Engineer: The target is alpha-ribazole phosphatase, or possibly one domain of it. Its sequence is: MDLVLIRHPEVAVEAGVCYGHTDVPLQSDASASAHALTPRMKALGVPVCVDGWYTSPLTRCMSLAQALAADVHIDMHVDARLTELDFGAWEGRKWDTIDRALIDAWAADIEHAAPHGGESLAQFTTRVVAWFDETCVERQSAQHVHVIAHAGVVRVLAAHLLGLARDDTLQWPLDFCAIAWFRRVRGRWLLVRWNA

The starting design is a 90-residue minibinder: MKEVRVKIKIGKGVEAVNASGRELLLQARKALGNAYLKITDIKTKEIAVILLDDGEEYYDEALNMSISYDEKNREFIVKIFDPTYTVTRQ

A model of the two together, with the target as the first chain:
């Protein structure tokens, strides 16, 4: 089985601003990113026309999903468990303007702290992994599962699949429209390509 | 065609190699009982992570390299086909 995760395109939000689960729009129309995605996936050796396409319901993901579905004639499944982490009161602020004491409290208990009043990382992980277990483990009839989602979702699944610490995947660059490709081989998950 | 073998020991810095015209950083780690090789392309920042059991072998077609793991010596053995080879420690 192959799991292919795609980060949404660039958003119409100033660089360094936290937007979390706030439904921010794309910076540009999604059709250019959708047109570019197909040849990029084919160059990696990943098929585009598969049954198992999923998307976050947020506009920045849905816009890409809809543009791709129009080009390739695929059925897109929407799942709210793929929504980005809720950063609560921090959303709409530049990261470097958030009170240092709150950032330090968050870093001191990364799994359970929610000083922003939104979701802890543990709560976020629980819903994303529940989607993964249902879709990729319990429904083992699909050979390919493709997902348009957010950086937080991609990083959480990477850490979960590879058995790595959260801090490890946080340091890996992940560009807008980047592809993270996982393959299950002999009961284990490999990261075939990240940030492709 | 010539092949070169590179041994990447768990817990020993980063090793730089060239394979198939790409500059790569190789690092072996063991986390939560799993041995893995992390491969980073310096230019593109693309990453691959290969988890192997003792004696298991994986072939990466795009990089044209074969990867195996030796638990006794706690090292990955990487065969690079048609390499330009450089070793760097950090």
């Amino acid at each position: 089985m192959d799991l292919v995760l795609i980060r949404h395109p660039e958003v119409a939000v100033e660089a360094g601003v936290c937007y979390g689960h706030t439904d921010v729009p794309l910076q540009s129309d999604a059709s250019a990113s959708a047109h570019a995605l197909t040849p990029r996936m084919k160059a990696l050796g990943v098929p585009v026309c598969v049954d198992g396409w999923y998307t976050s319901p947020l506009t920045r993901c849905m816009s890409l999903a809809q543009a791709l579905a129009a080009d390739v004639h695929i059925d897109m499944h929407v799942d709210a468990r793929l929504t980005e982490l809720d950063f609560g009161a921090w959303e709409g602020r530049k990261w470097d303007t958030i009170d240092r004491a709150l950032i330090d409290a968050w870093a001191a208990d990364i799994e359970h702290a929610a000083p922003h009043g939104g979701e802890s990382l543990a709560q976020f992980t629980t819903r994303v992994v529940a989607w993964f277990d249902e879709t990729c483990v319990e429904r083992q009839s699909a050979q390919h599962v493709h997902v348009i989602a957010h950086a937080g979702v991609v990083r959480v699944l990477a850490a979960h699949l590879l058995g790595l610490a959260r801090d490890d995947t946080l340091q890996w660059p992940l560009d807008f429209c980047a592809i993270a490709w996982f393959r299950r081989v002999r009961g284990r998950w490999l990261l075939v390509r990240w940030n492709a | 065609m010539k092949e070169v073998r590179v041994k990447i020991k768990i817990g020993k810095g980063v090793e730089a190699v060239n394979a198939s015209g790409r500059e790569l950083l190789l690092q072996a780690r063991k986390a939560l009982g799993n041995a893995y090789l992390k491969i980073t392309d310096i230019k593109t920042k693309e990453i691959a992570v290969i988890l192997l059991d003792d004696g298991e072998e994986y072939y990466d077609e795009a990089l044209n390299m074969s990867i195996s793991y030796d638990e006794k010596n706690r090292e990955f053995i990487v065969k690079i086909f048609d390499p330009t080879y450089t070793v760097t420690r950090q």

Which part of the target is the site?

Analyst: Mainly its C-terminal strand, Arg188 to Ala196, together with Leu162 in a helix and loop residues including Leu164, Trp172 and Arg186. All structures and outcomes here are computed predictions, not measurements. The starting design has no reliable modelled position on the target.

Engineer: Is Y36H an improvement or a regression over the start?

Analyst: A predicted regression. Histidine puts a smaller, more polar ring in the binder's fourth strand. Neither version docks convincingly, so contacts cannot explain the difference. The start remains the working design.

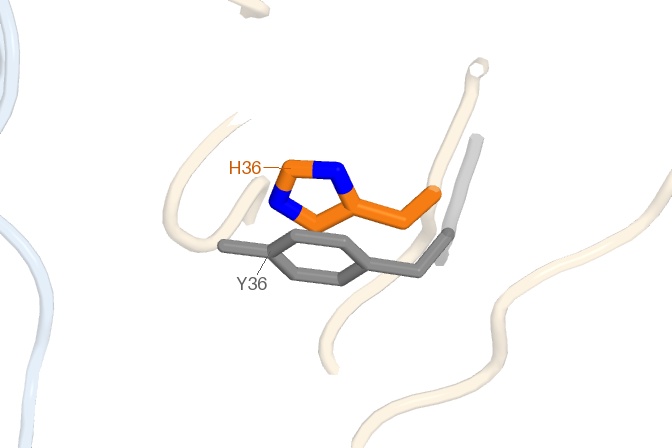
Y36H, with the old binder laid onto the new pose, the old side chain gray and the new one orange; target residues, blue in close-ups, are too distant to appear. These views use one predicted model apiece and draw its polar contacts as dashes; the discussion ignores those that don't recur across predictions.

Engineer: Does D53W favour binding or disfavour it?

Analyst: It disfavours it, by prediction. A small acidic residue in a binder loop becomes a bulky aromatic one. Placement is uncertain before and after, leaving the cause open. Asp53 stays.

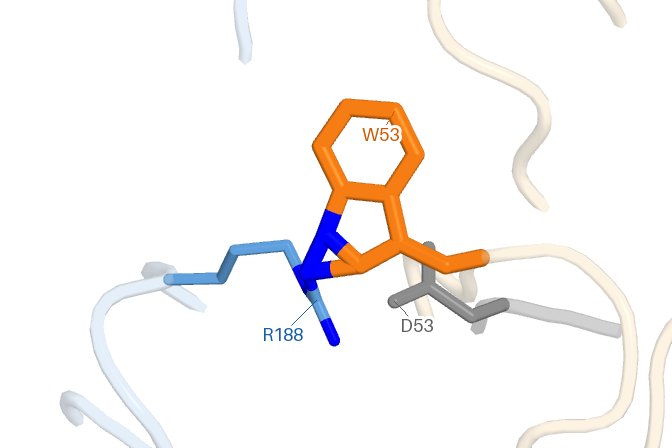
D53W, shown with the target's Arg188.

Engineer: Does L51R undermine the working design?

Analyst: No, it is predicted to keep pace. Trading a hydrophobic side chain for a positive one in the binder's fifth strand still gives no settled pose, and the swap is not kept.

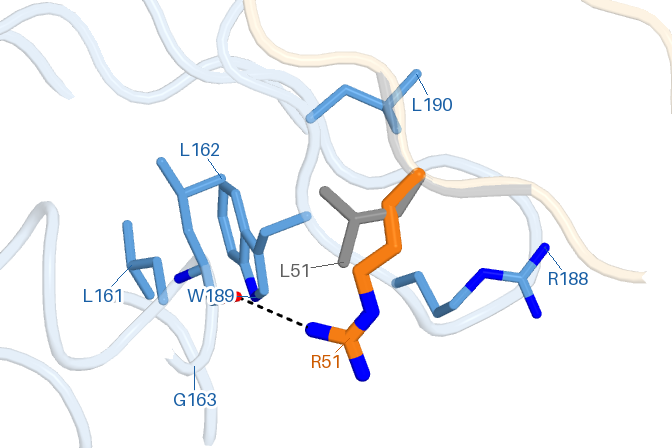
L51R, with target residues including Leu162, Arg188 and Leu190.

Engineer: Is L51P expected to keep, gain or lose binding?

Analyst: It is expected to gain a great deal. The binder now has a well-defined pose, with Pro51 against the target's Arg188 and Leu190. Its fifth strand pairs with the target's strand through backbone hydrogen bonds, from binder Ile47 to target Trp194 and from binder Val49 to target Leu191. Proline restricts the backbone as leucine and arginine cannot, which may shape the strand for pairing. L51P enters the working design.

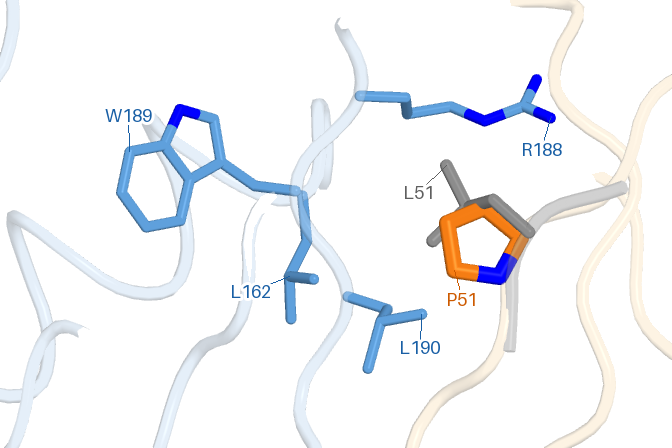
L51P, with the target's Leu162, Arg188, Trp189 and Leu190.

Engineer: Does V49I make this a better binder?

Analyst: No, a worse one in the model. Like valine, isoleucine nestles against the target's Leu162, Trp172 and Leu191 and keeps the backbone bond, but binder Ile50 loses contact with target Leu190. The extra carbon may crowd a space that valine already fills. Val49 stays.

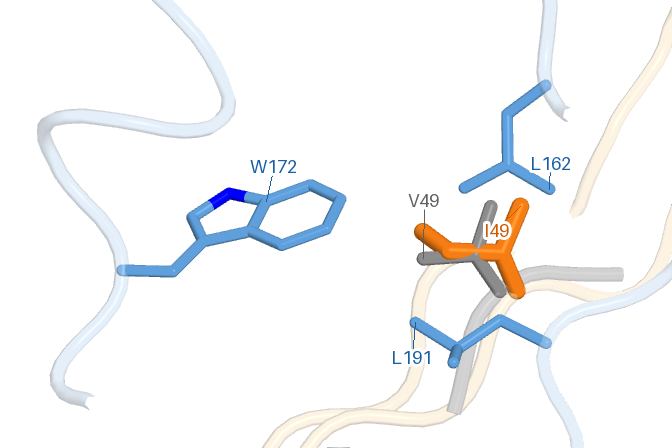
V49I among the target's Leu162, Trp172 and Leu191.

Engineer: What would you expect from L63Q?

Analyst: Expect weaker binding, likely. Leu63, in a binder loop, rests against the target's Arg193, whereas glutamine only grazes it. Arginine has a hydrocarbon stem beneath its charged tip, and leucine plausibly covers that better than a polar amide does. Leu63 stays.

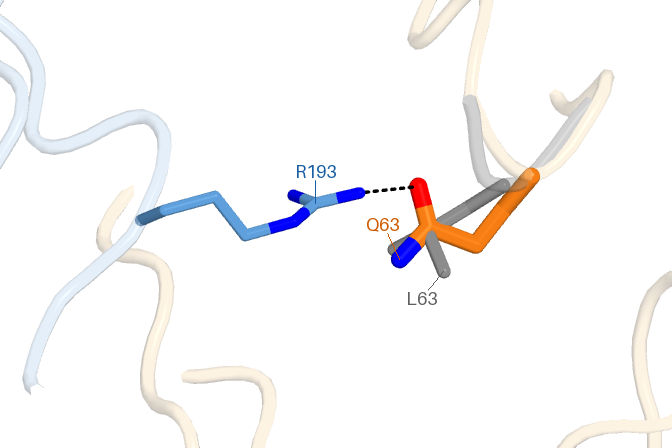
L63Q beside the target's Arg193.

Engineer: Is A48Q an improvement or a regression?

Analyst: A large predicted regression. Ala48, in the binder's pairing strand, only brushes the target's Leu191, Val192 and Arg193. Glutamine presses against Val192 and hydrogen-bonds to its backbone, while binder Ile50 parts from target Leu190. The longer side chain may disturb how the strands lie together, outweighing its new bond. Ala48 stays.

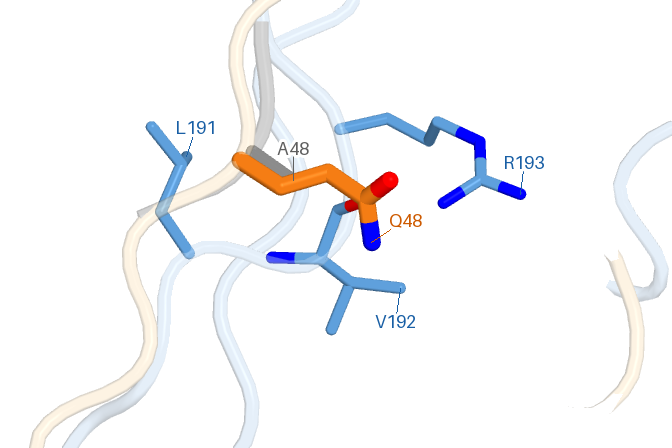
A48Q, with the target's Leu191, Val192 and Arg193.

Engineer: Does L32V favour binding or disfavour it?

Analyst: It favours it, as modelled. Leu32, in a binder loop, touches the target's Gly163 and Leu164, but valine makes no lasting contact, and binder Ile50 again leaves target Leu190. These contacts do not explain the gain, though they caution against blaming the earlier setbacks on Ile50 alone. The working design becomes L51P+L32V.

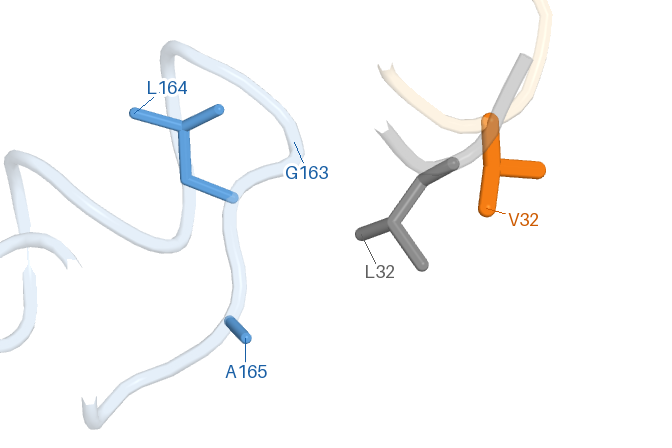
L32V, with the target's Gly163, Leu164 and Ala165.

Engineer: Does Y58W undermine what the working design does well?

Analyst: Yes, predicted binding falls sharply. Tyr58, in the binder's sixth strand, lies against the target's Leu190. Tryptophan keeps that contact and reaches target Val185, and binder Glu46 gains a salt bridge to target Arg193. Nothing in those additions accounts for the loss, although the larger ring may fit awkwardly. Tyr58 stays.

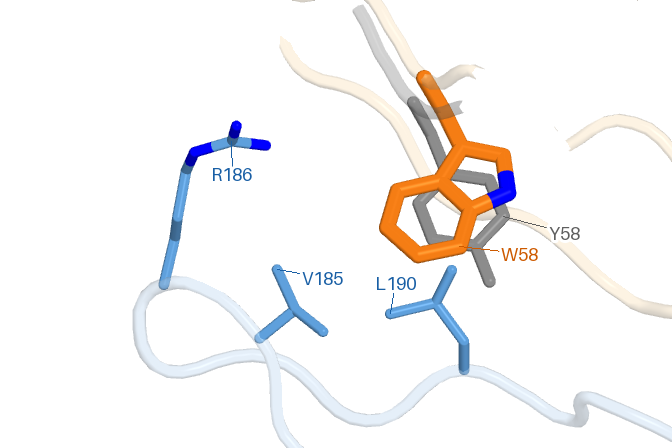
Y58W, with the target's Val185, Arg186 and Leu190.

Engineer: Should I47Y keep, gain or lose binding?

Analyst: It is expected to lose heavily. The binder's Ile47 sits against the target's Trp172 and Trp194 while bonding to the Trp194 backbone. With tyrosine, the binder can no longer be placed reliably. A rigid, hydroxyl-tipped ring probably cannot fit by those tryptophans with the strands still paired. The swap is dropped.

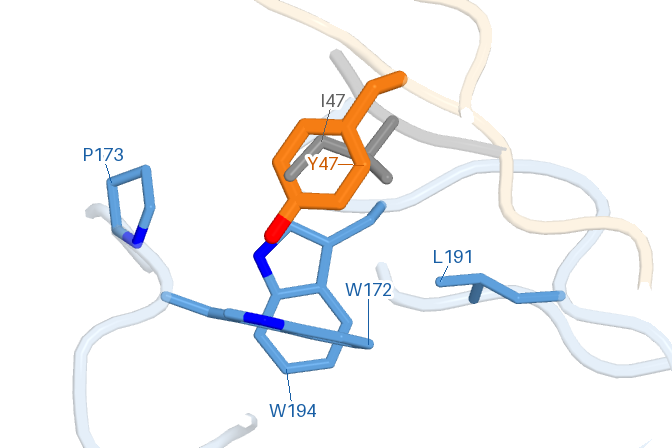
I47Y, with the target's Trp172, Pro173, Leu191 and Trp194.

Engineer: Does I47M make it a better binder?

Analyst: No, it is predicted to be about the same. Methionine preserves the tryptophan contacts and the backbone bond, and binder Ile50 regains target Leu190. This spot seems to accept a nonaromatic hydrophobic side chain, branched or not. With no clear gain, Ile47 stays.

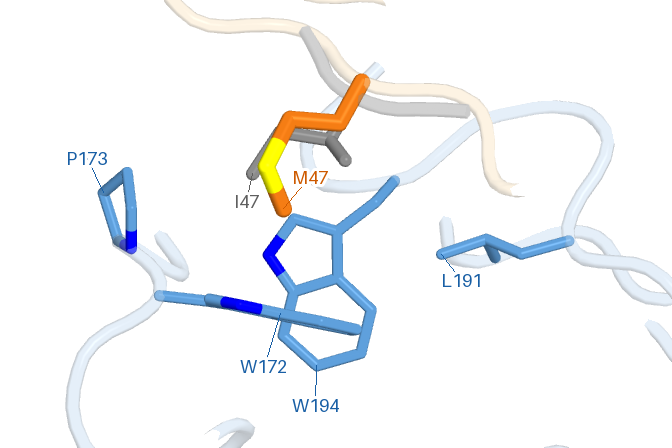
I47M, with the target's Trp172, Pro173, Leu191 and Trp194.

Engineer: What would you expect if V49M were applied?

Analyst: Expect weaker binding. Methionine retains valine's contacts and extends to the target's Leu164, and binder Arg22 no longer sits near the like-charged target Arg193. Both changes look helpful, so they do not explain the result. As with isoleucine, a side chain larger than valine may fit less well here. Val49 stays.

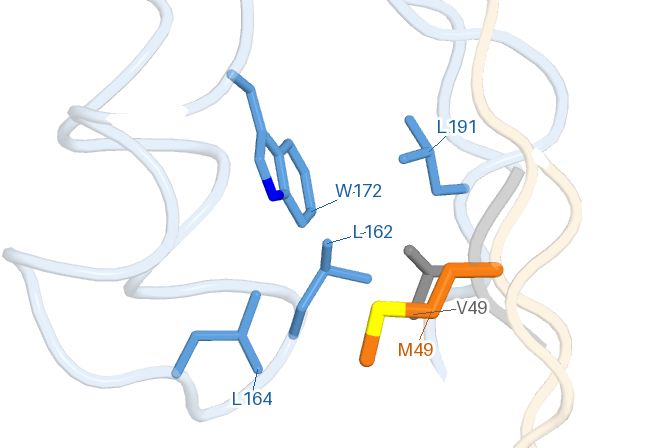
V49M among the target's Leu162, Leu164, Trp172 and Leu191.

Engineer: Is Y58L an improvement or a regression?

Analyst: A severe regression in predicted binding. Where tyrosine covers the target's Leu190, leucine leaves the whole binder without a dependable pose. Since tryptophan also fares badly, hydrophobicity alone seems insufficient, and tyrosine's particular size and flat shape may matter. Tyr58 stays.

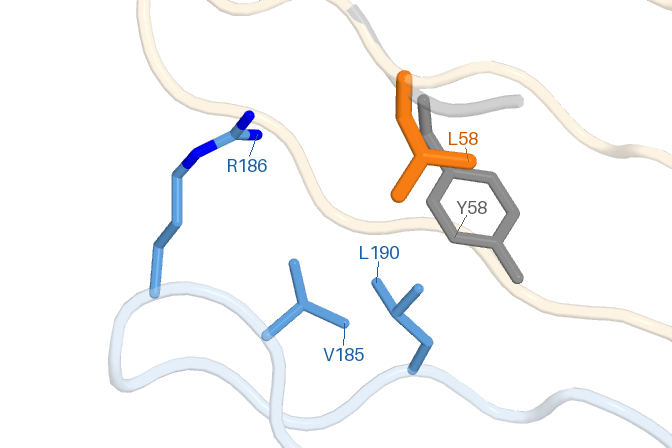
Y58L, with the target's Val185, Arg186 and Leu190.

Engineer: Does E46I favour binding or disfavour it?

Analyst: The prediction favours it. Glu46, in the binder's pairing strand, contacts the target's Ala196. Isoleucine keeps that contact and also leans on target Arg193. Its branched shape suits a strand, and its nonpolar surface may suit alanine and the arginine stem. The working design becomes L51P+L32V+E46I.

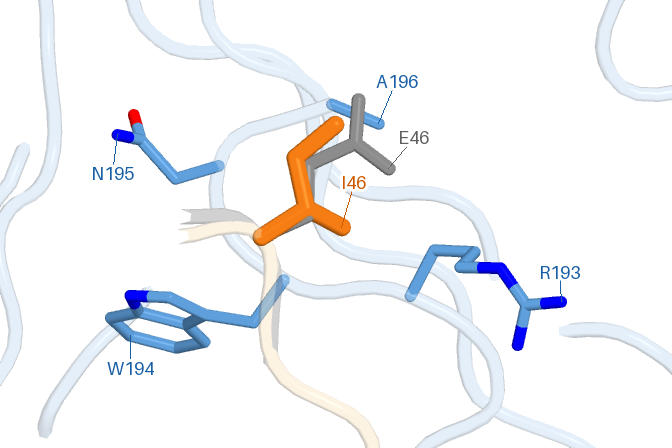
E46I, with the target's Arg193 through Ala196.

Engineer: Does V32R undermine that design?

Analyst: No, it holds level in the model. Valine has no persistent partner on the target, and arginine merely skims the target's Gly163, Leu164 and Ala165. Such glancing contact from a binder loop probably contributes little. Val32 stays.

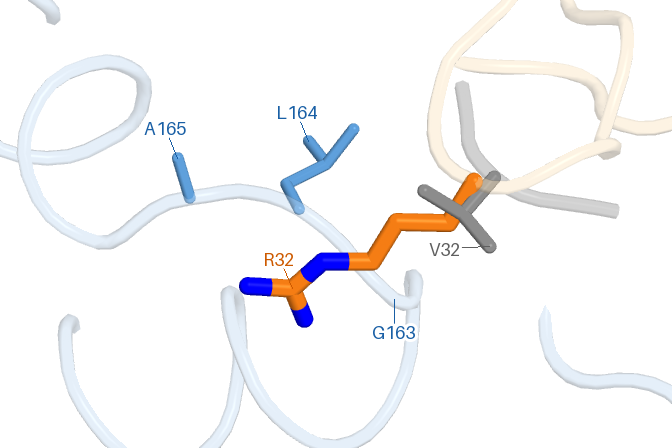
V32R, with the target's Gly163, Leu164 and Ala165.

Engineer: Is R29F expected to keep, gain or lose binding?

Analyst: It is expected to gain. Arg29, in the binder's third strand, makes no consistent target contact, while phenylalanine settles against the target's Leu164. The binder's Tyr36 also gains hydrogen bonds to the backbone of target Leu162 and Gly163. The ring plausibly covers a hydrophobic patch and helps seat the tyrosine. R29F joins the working design.

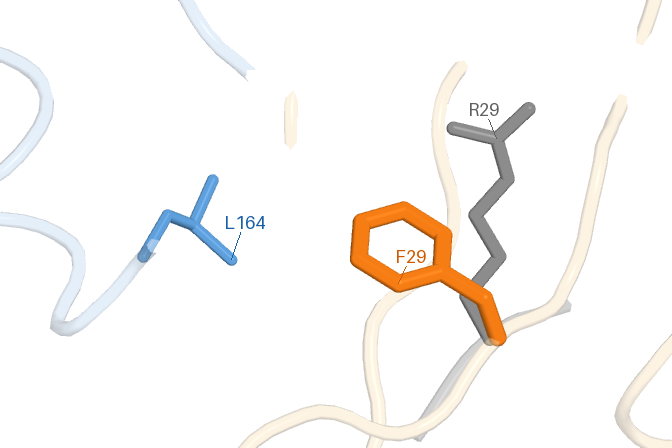
R29F beside the target's Leu164.

Engineer: Does I46P make it a better binder?

Analyst: No, a far worse one by prediction. Isoleucine's packing against the target's Arg193 and Ala196 gives way to an uncertain pose. Proline lacks a backbone amide hydrogen and may distort the strand just beside binder Ile47's bond to target Trp194. A residue that suits position 51 need not suit the rest of that strand. Ile46 stays.

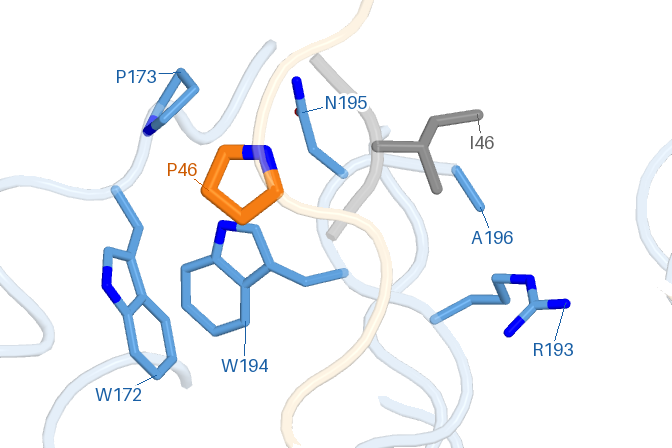
I46P laid onto the earlier design's pose, with target residues including Arg193, Trp194 and Ala196.

Engineer: What would you expect from V49D?

Analyst: Expect much weaker binding. Valine sits among the target's Leu162, Trp172 and Leu191, whereas the aspartate variant finds no convincing placement. Burying a negative charge there would strip away its water without offering a countercharge, which probably explains the loss. Val49 stays.

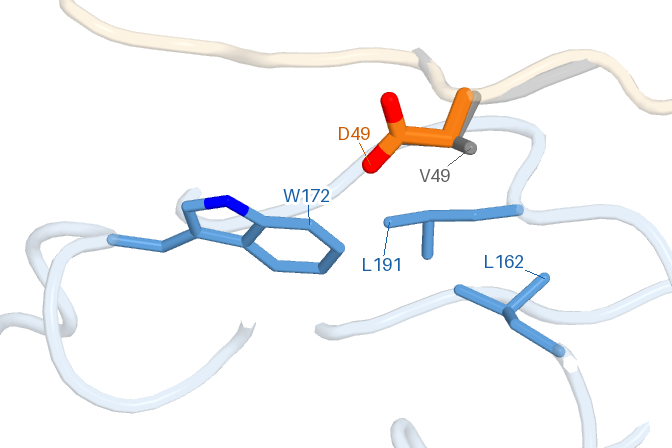
V49D laid onto the earlier design's pose, with the target's Leu162, Trp172 and Leu191.

Engineer: Which design ranks best overall?

Analyst: R29F+L32V+E46I+L51P, which has a confidently modelled interface and far better predicted binding than the start. Its sequence is: MKEVRVKIKIGKGVEAVNASGRELLLQAFKAVGNAYLKITDIKTKIIAVIPLDDGEEYYDEALNMSISYDEKNREFIVKIFDPTYTVTRQ

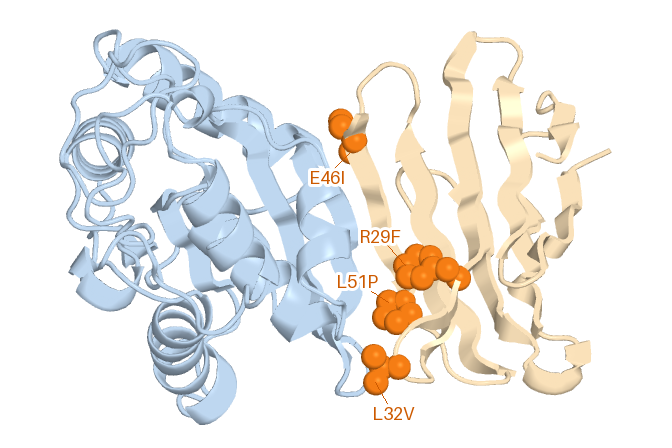
The whole final complex, with the target pale blue, the binder pale orange and side chains that differ from the start as orange spheres.

Engineer: What does this target want from a binder?

Analyst: The predictions favour a binder strand paired with the backbone of target Leu191 and Trp194, carrying closely fitted nonpolar side chains. That means isoleucine at binder position 46 against target Arg193 and Ala196, isoleucine or methionine at 47 against the tryptophans, a small alanine at 48, valine at 49 in the hydrophobic cluster, and proline at 51 against target Arg188 and Leu190.

Around that strand, they favour the binder's Phe29 and Tyr36 by target Leu162 to Leu164, its Tyr58 on target Leu190, and its Leu63 on target Arg193. Acidic binder residues also form modelled salt bridges with the target's arginines: Asp53 with Arg188, Glu56 with Arg186 and Arg188, and Asp60 with Arg193, though no variant isolates the worth of those bridges. Binder position 32 seems to need no firm contact.

The predictions argue against extra bulk at binder positions 48 and 49, a negative charge at 49, tyrosine at 47, proline at 46, glutamine at 63, and tryptophan or leucine at 58. Fit appears to matter more than reach, since several variants touch more of the target yet are predicted to bind less well.